The starting design is a helical minibinder of 63 residues, directed against a DNA-packaging protein from Bacillales. Every structure and binding effect described here is a computed prediction rather than a measurement.

Target sequence: MLEKVKGSLRIDGPEHDDELTGLIETAKALLKEAGVTQTKVNDDTDPLIRKAVITYCKAEFGTDEKAGEKFAWSFEEMKKLLSLLATYTTEPVL

Starting design: SKKELKKLVKKAKKKKMSSKTVFKKVKGGLAGIIIARLVNILRADEEDDEEDDEIINIVLNQL

The two are predicted to dock like this:
């Protein structure tokens, strides 16, 4: 996840790794609070989970206040969307 | 059809179609809410992304 976030923010090197790691964990915790299961929230290969975490990081890490508000709004929309999708809110049953 | 819904999502993203209009074209209900929110999150990031196409497929497969 960290390398995907750094690529999207166009960050090279380790200077922000601790801050970005903290934001990633916060985004995942907020997704869990919205109803996403522990299994799905930790699936770093899921493109919707990746987009949600990256969007949160763009909102919090960026310096452009207007873009930050747009990404914060988008993250709220992503929480609402994910909360409606059974694949993300229920554990798999075989 | 899922192909028709996918075309609607891509059209709505490109043409900045309102959430109300998207909801109405999908005939409302839970599917309408889901599609409208999907359009909202795809429009927030102006970059066209190959992952966006996969995200659309994943969401439509839930319907």
């Amino acid at each position: 996840m960290l390398e995907k976030v750094k690529g999207s923010l166009r960050i090279d090197g380790p200077e922000h790794d601790d801050e970005l790691t903290g934001l990633i964990e916060t985004a995942k915790a907020l997704l869990k609070e919205a109803g996403v299961t522990q299994t799905k929230v930790n699936d770093d290969t899921d493109p919707l989970i990746r987009k949600a975490v990256i969007t949160y990081c763009k909102a919090e890490f960026g310096t452009d206040e207007k873009a930050g508000e747009k990404f914060a709004w988008s993250f709220e929309e992503m929480k609402k969307l994910l909360s409606l999708l059974a694949t993300y809110t229920t554990e798999p049953v075989l | 059809s899922k192909k028709e819904l996918k075309k609607l999502v891509k059209k709505a993203k490109k043409k900045k179609m309102s959430s109300k209009t998207v909801f109405k074209k999908v005939k409302g209900g839970l599917a309408g809410i889901i599609i409208a929110r999907l359009v909202n999150i795809l429009r927030a990031d102006e970059e066209d992304d190959e992952e966006d196409d996969e995200i659309i497929n994943i969401v439509l497969n839930q319907l």

The binder meets the target mainly through helices 3 and 4. On helix 3, L30, I34 and I41 cover a largely hydrophobic strip that includes target M78, L81, L84 and L85, while binder R37 and N40 engage target E77. On helix 4, I55 and I58 gather around target P47, and binder Q62 hydrogen-bonds to target T87. An acidic stretch spanning the turn between these helices forms salt bridges with target R10, R50, K51 and K58.

## Variant 1: I55L

I55L leaves predicted binding about the same. Leucine, an isomer of isoleucine, reaches from helix 4 to the same target residues, P47, L48 and K51. Nearby salt bridges rearrange without evident benefit, and the starting design is kept.

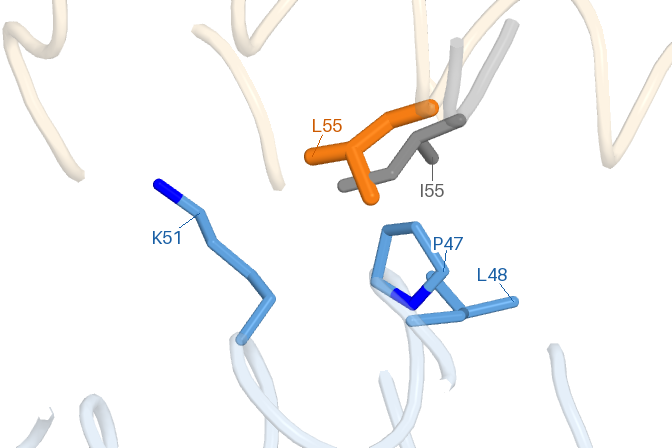
I55L beside target P47, L48 and K51, with the old side chain gray, the new one orange and target residues blue. Throughout, dashed lines are the polar contacts of just the one model drawn; the text follows the consensus of the predictions, so the two can differ.

## Variant 2: N40R, I41F, E54I

With N40R, I41F and E54I, the design is predicted to bind more weakly. Binder R40 forms a salt bridge with target E77 but leaves W73, while binder F41 shifts from target E77 toward K51 and S74. Binder I54 still meets target P47. The larger side chains may displace helix 3, since its L30 and I34 both lose packing.

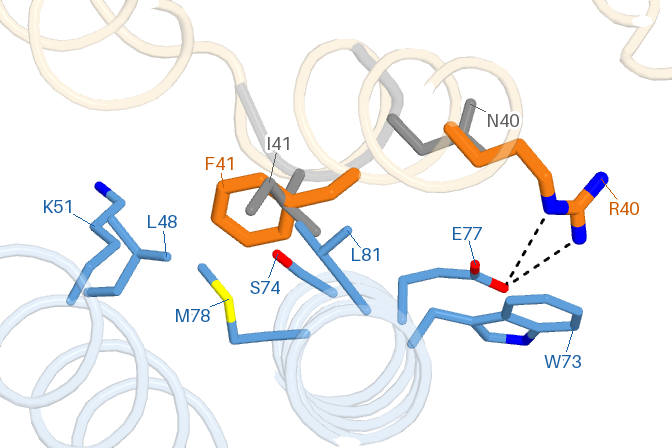
I41F and N40R, with target residues including K51, W73, E77 and M78.

## Variant 3: K16G, R37P, Q62N

The predicted effect of K16G, R37P and Q62N is negative. Proline gives up arginine's salt bridge to target E77 and its packing against K80 and L81, and may also distort helix 3. Binder N62 keeps a hydrogen bond to target T87, and loop position 16 has no lasting target contact.

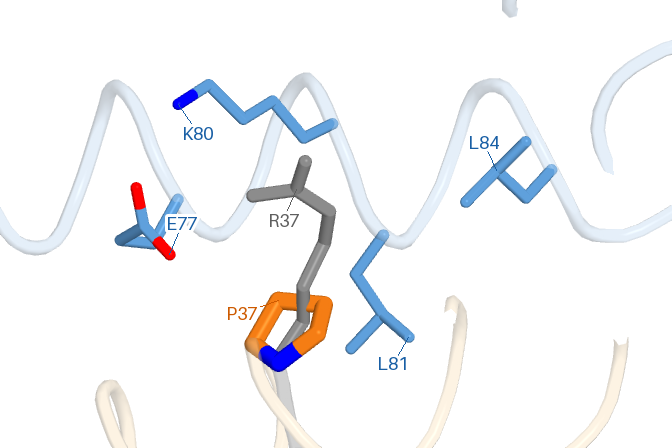
R37P opposite target E77, K80, L81 and L84.

## Variant 4: K27G, E47S, Q62N

The variant carrying K27G, E47S and Q62N is predicted to bind more tightly and becomes the best design so far. The shorter amide at binder position 62 still hydrogen-bonds to target T87 and rests against T87 and Y88 instead of L85. In the binder's loops, E47S removes the salt bridge to target R10, and K27G lies outside the interface. Binder D45 also switches from target K58 to K51. The individual contributions cannot be separated.

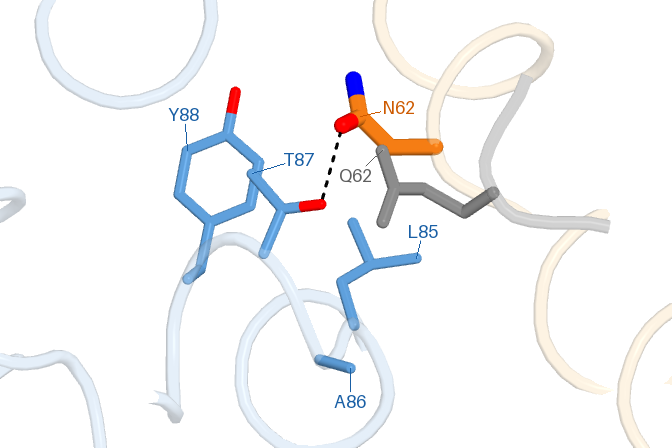
Q62N beside target L85, A86, T87 and Y88.

## Variant 5: N40R, I41M, L42E

N40R, I41M and L42E, all on helix 3, have a strongly negative predicted effect. Binder R40 again pairs with target E77, methionine trades target E77 for L48, and glutamate loses leucine's faint contact with target K51. As in variant 2, binder L30 and I34 lose hydrophobic contacts, which the added salt bridge apparently cannot offset.

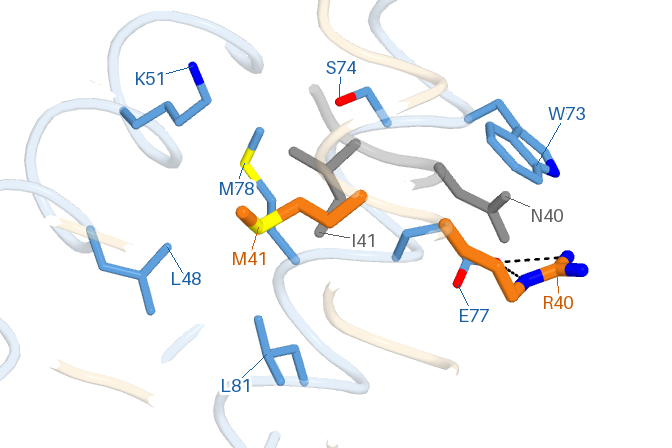
I41M and N40R, with target residues including L48, W73, E77 and M78.

## Variant 6: I41V, D45A, E54I

After I41V, D45A and E54I, the binder is predicted to bind far more weakly. Its positions 41 and 54 keep their partners, but alanine cannot make aspartate's salt bridge to target K51 or hydrogen bond to S74. Losing this polar anchor is a plausible cause, alongside reduced packing by binder L30 and I34.

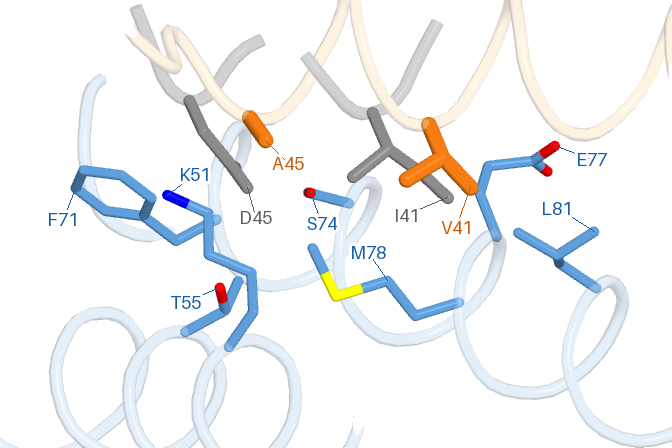
I41V and D45A, with target residues including K51, S74, M78 and L81.

## Variant 7: L38F

L38F alone has a strongly negative predicted effect. Leucine on helix 3 only grazes target L81, whereas phenylalanine packs against it. The contacts do not explain the loss, although the ring may be too bulky for this site.

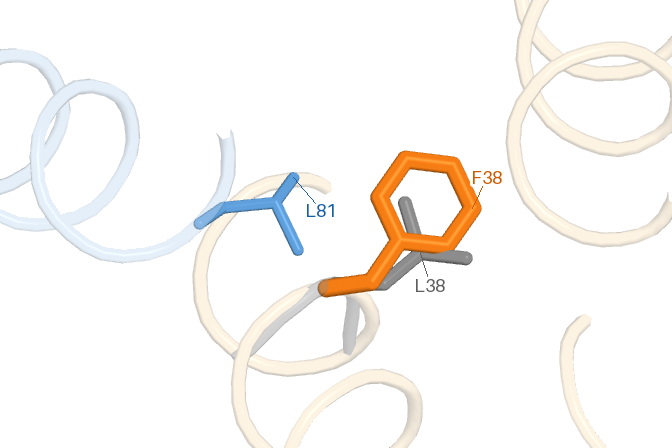
L38F next to target L81.

## Variant 8: I58T

The predicted effect of I58T is positive, and the change is carried forward. Isoleucine on helix 4 lies against target P47, and threonine meets both P47 and L48. The extra contact need not be the cause: a smaller, more polar side chain may simply suit a site that is probably partly exposed to water.

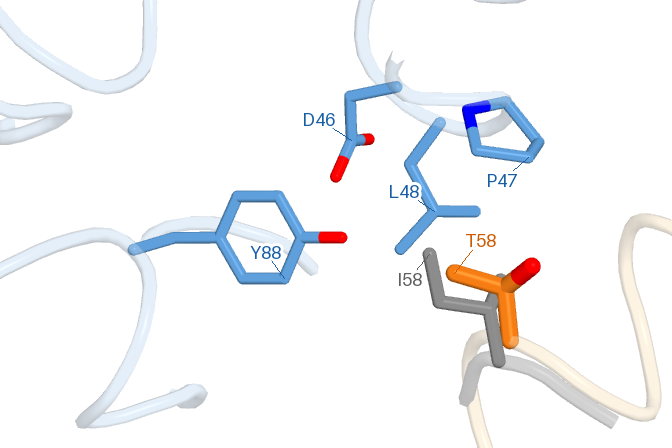
I58T beside target D46, P47, L48 and Y88.

## Variant 9: R37I, T58I, N62Q

Combining R37I with the reversions T58I and N62Q gives a design predicted to bind more weakly. Binder I37 touches target E77 and L81 but forms no salt bridge, and binder Q62 moves from target Y88 back to L85. Binder I58 keeps threonine's partners. Undoing the favorable I58T change probably contributes, even with those contacts preserved.

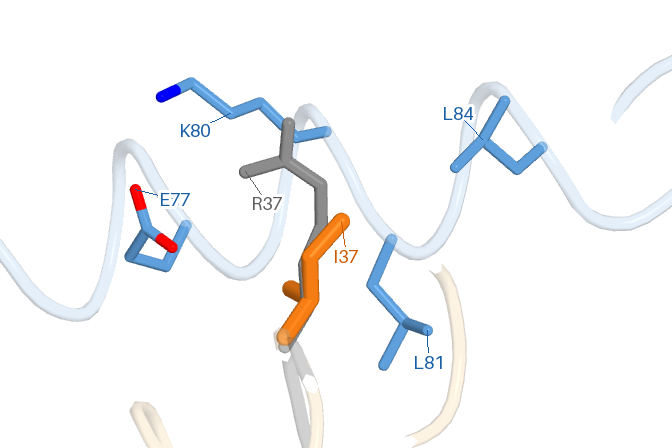
R37I with target E77, K80, L81 and L84.

## Variant 10: K20A, V26A, R37I

K20A, V26A and R37I are together roughly neutral for predicted binding, and are not kept. Neither of the helix 2 positions, 20 and 26, has a lasting target contact. R37I removes both an attraction to target E77 and a likely repulsion from target K80, and these effects may approximately cancel.

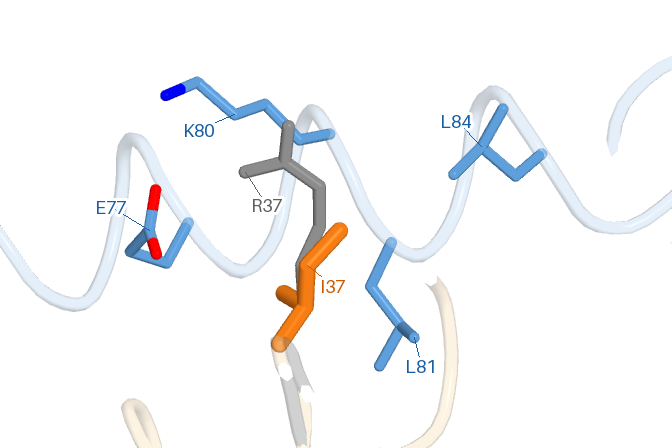
R37I facing target E77, K80, L81 and L84.

## Variant 11: I34G, R37Y, I41M

The design with I34G, R37Y and I41M is predicted to bind much more weakly. Glycine leaves almost nothing of isoleucine's packing against target L81, L84 and L85, and tends to destabilize helices. Tyrosine lies along target K80, L81 and L84 without a salt bridge, while methionine moves toward target S74. Uncovering the leucine patch is a likely cost.

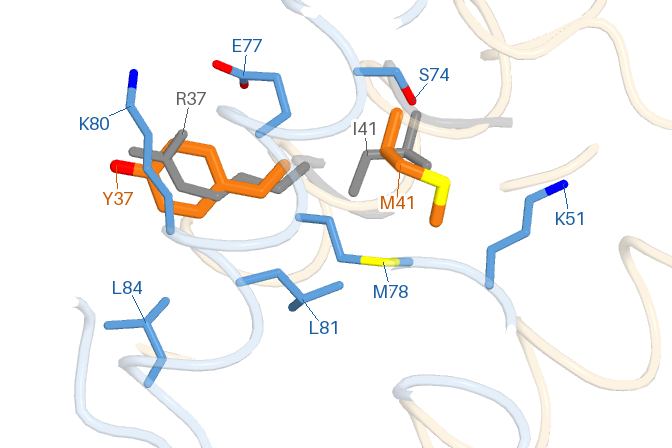
R37Y and I41M, with target residues including S74, M78, K80 and L81.

## Variant 12: R43I

For R43I alone, the predicted effect is strongly negative. Neither side chain at this helix 3 position holds a contact with the target. Binder L38 replaces I34 against target L81, which suggests a shift of the helix, but no direct interaction accounts for the result.

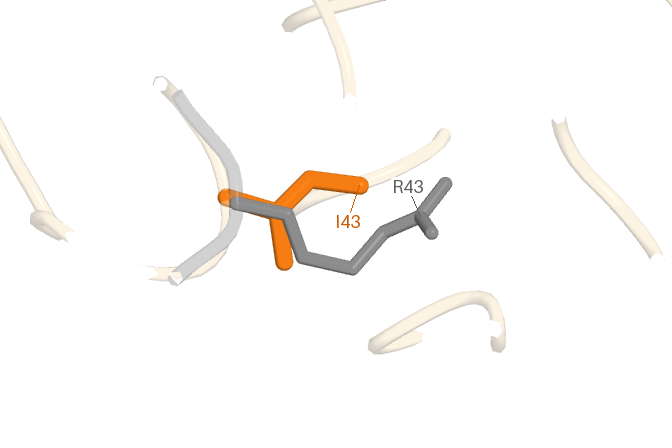
R43I, with no target residue near enough to be drawn.

## Variant 13: I34L, D45Y, T58F

I34L, D45Y and T58F yield a variant predicted to bind far more weakly. Binder L34 retains the leucine patch. Tyrosine gains packing and a hydrogen bond to target T55 but forfeits the salt bridge to K51. Phenylalanine spreads to target D46 and Y88, while binder N62 loses its contact with the latter. Broader aromatic contact appears a poor substitute for the small polar residues.

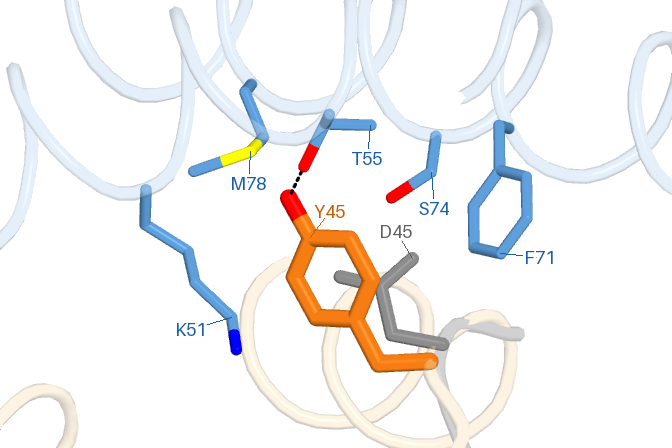
D45Y among target K51, T55, F71, S74 and M78.

## Variant 14: I34A, R37E, L42E

A large negative predicted effect follows from I34A, R37E and L42E. Alanine scarcely reaches the target leucines that isoleucine covers, and binder E37 turns the salt bridge with target E77 into a close pairing of like charges. Both could contribute. Binder position 42 only brushes target K51, before and after.

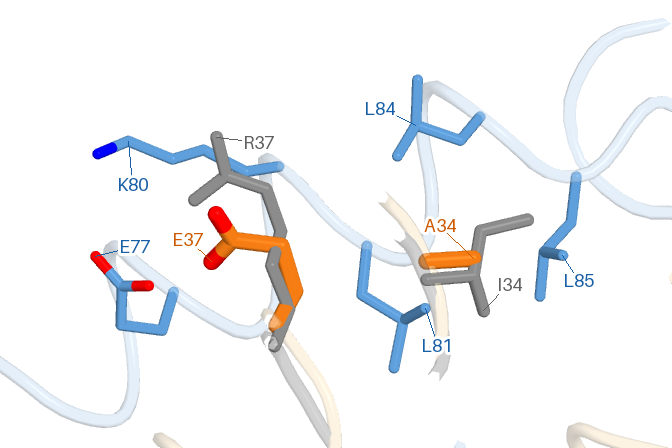
R37E and I34A opposite target E77, K80, L81, L84 and L85.

## Variant 15: L38V, A44E, V59W

With L38V, A44E and V59W, the design is predicted to bind much more weakly. Binder positions 38 and 44 keep their contacts. Valine 59 on helix 4 meets only target L48, whereas tryptophan extends to L81, L82 and L85. It may crowd out binder I34, which loses target L81 and L85.

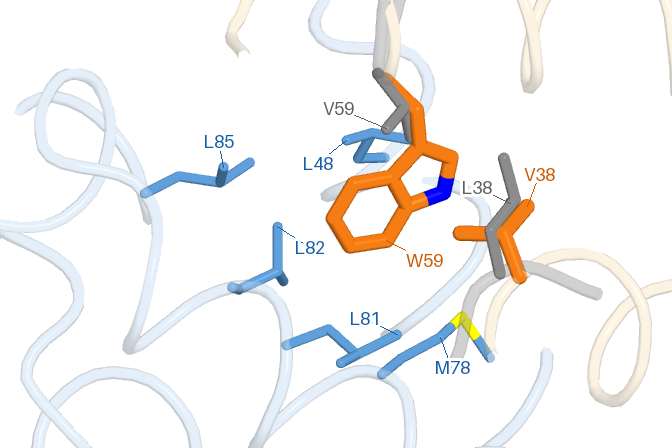
V59W and L38V beside target L48, M78, L81, L82 and L85.

## Variant 16: K11E, R37I, R43I

K11E, R37I and R43I have a positive predicted effect, giving a new best design so far. Binder I37 rests against target E77 and L81, losing the salt bridge but also the positive charge beside target K80. Binder positions 11, on helix 1, and 43 make no lasting target contact. Since R43I alone is strongly unfavorable and the earlier R37I variants show no gain, the benefit may depend on K11E or on the combination. The contacts do not settle this.

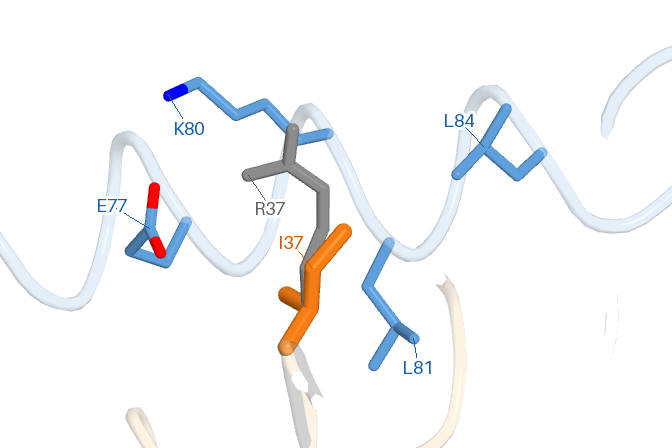
R37I alongside target E77, K80, L81 and L84.

## Variant 17: I33V, A44D, V59L

The variant with I33V, A44D and V59L is predicted to bind far more weakly. Valine loses a marginal contact with target L84, aspartate moves from target W73 to K70, and leucine from target L48 to L85. Binder I34 and I41 both release target L81, suggesting a disturbed hydrophobic center.

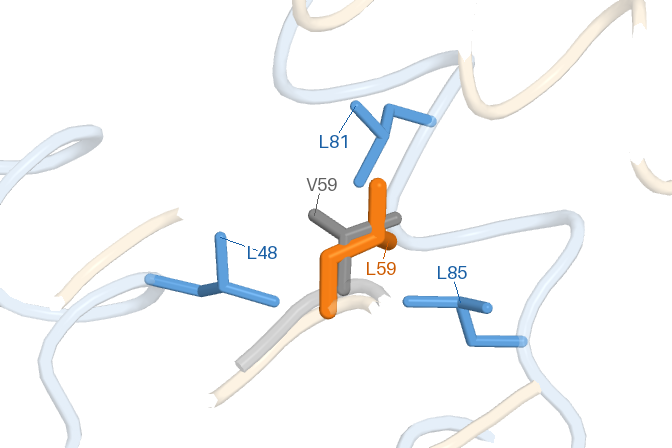
V59L near target L48, L81 and L85.

## Variant 18: L30W, N40Q, A44W

The predicted effect of L30W, N40Q and A44W is strongly negative. Binder W30 keeps target L84 and adds a hydrogen bond to its backbone, and binder W44 touches target K70 as well as W73. Binder Q40, however, largely loses asparagine's contact with target W73. The contacts explain little here, though two large rings may hinder the seating of helix 3.

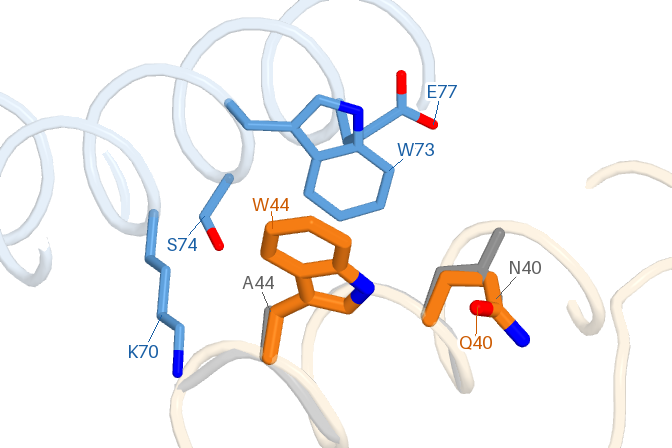
A44W and N40Q beside target K70, W73, S74 and E77.

## The final design and the target's preferences

Variant 16 is the best design overall and is predicted to bind far more tightly than the starting design. It carries K11E, K27G, R37I, R43I, E47S, I58T and Q62N.

Final design: SKKELKKLVKEAKKKKMSSKTVFKKVGGGLAGIIIAILVNILIADESDDEEDDEIINTVLNNL

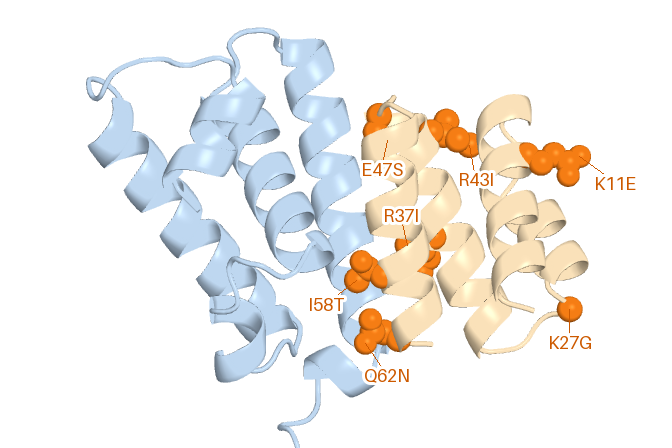
The final complex, with the target pale blue, the binder pale orange and side chains that differ from the start as orange spheres.

The predictions favor medium-sized aliphatic side chains along helix 3, where L30, I34, I37 and I41 cover the target surface formed by E77, M78, L81, L84 and L85. Binder I34 appears central, since every variant that loosens its contact with target L81 is predicted to bind more weakly. Position 37 accepts arginine or isoleucine. On helix 4, I55 and V59 cover the patch around target L48, and leucine serves about equally well at position 55.

Around this core, the predictions favor short polar residues: aspartate at binder position 45 for target K51 and S74, threonine at 58 beside target P47 and L48, and asparagine at 62 for target T87 and Y88. Only the threonine's benefit is shown in isolation. Compact residues, binder N40 and A44, appear to suit target W73.

The predictions disfavor phenylalanine at binder position 38 and, on the less direct evidence of combined changes, large aromatics at 30, 41, 44, 45, 58 and 59, glycine or alanine at 34, proline or glutamate at 37, and acids at 42 or 44. Added contact alone is an unreliable guide against this target, and even positions outside the interface, such as binder 43, can strongly alter predicted binding.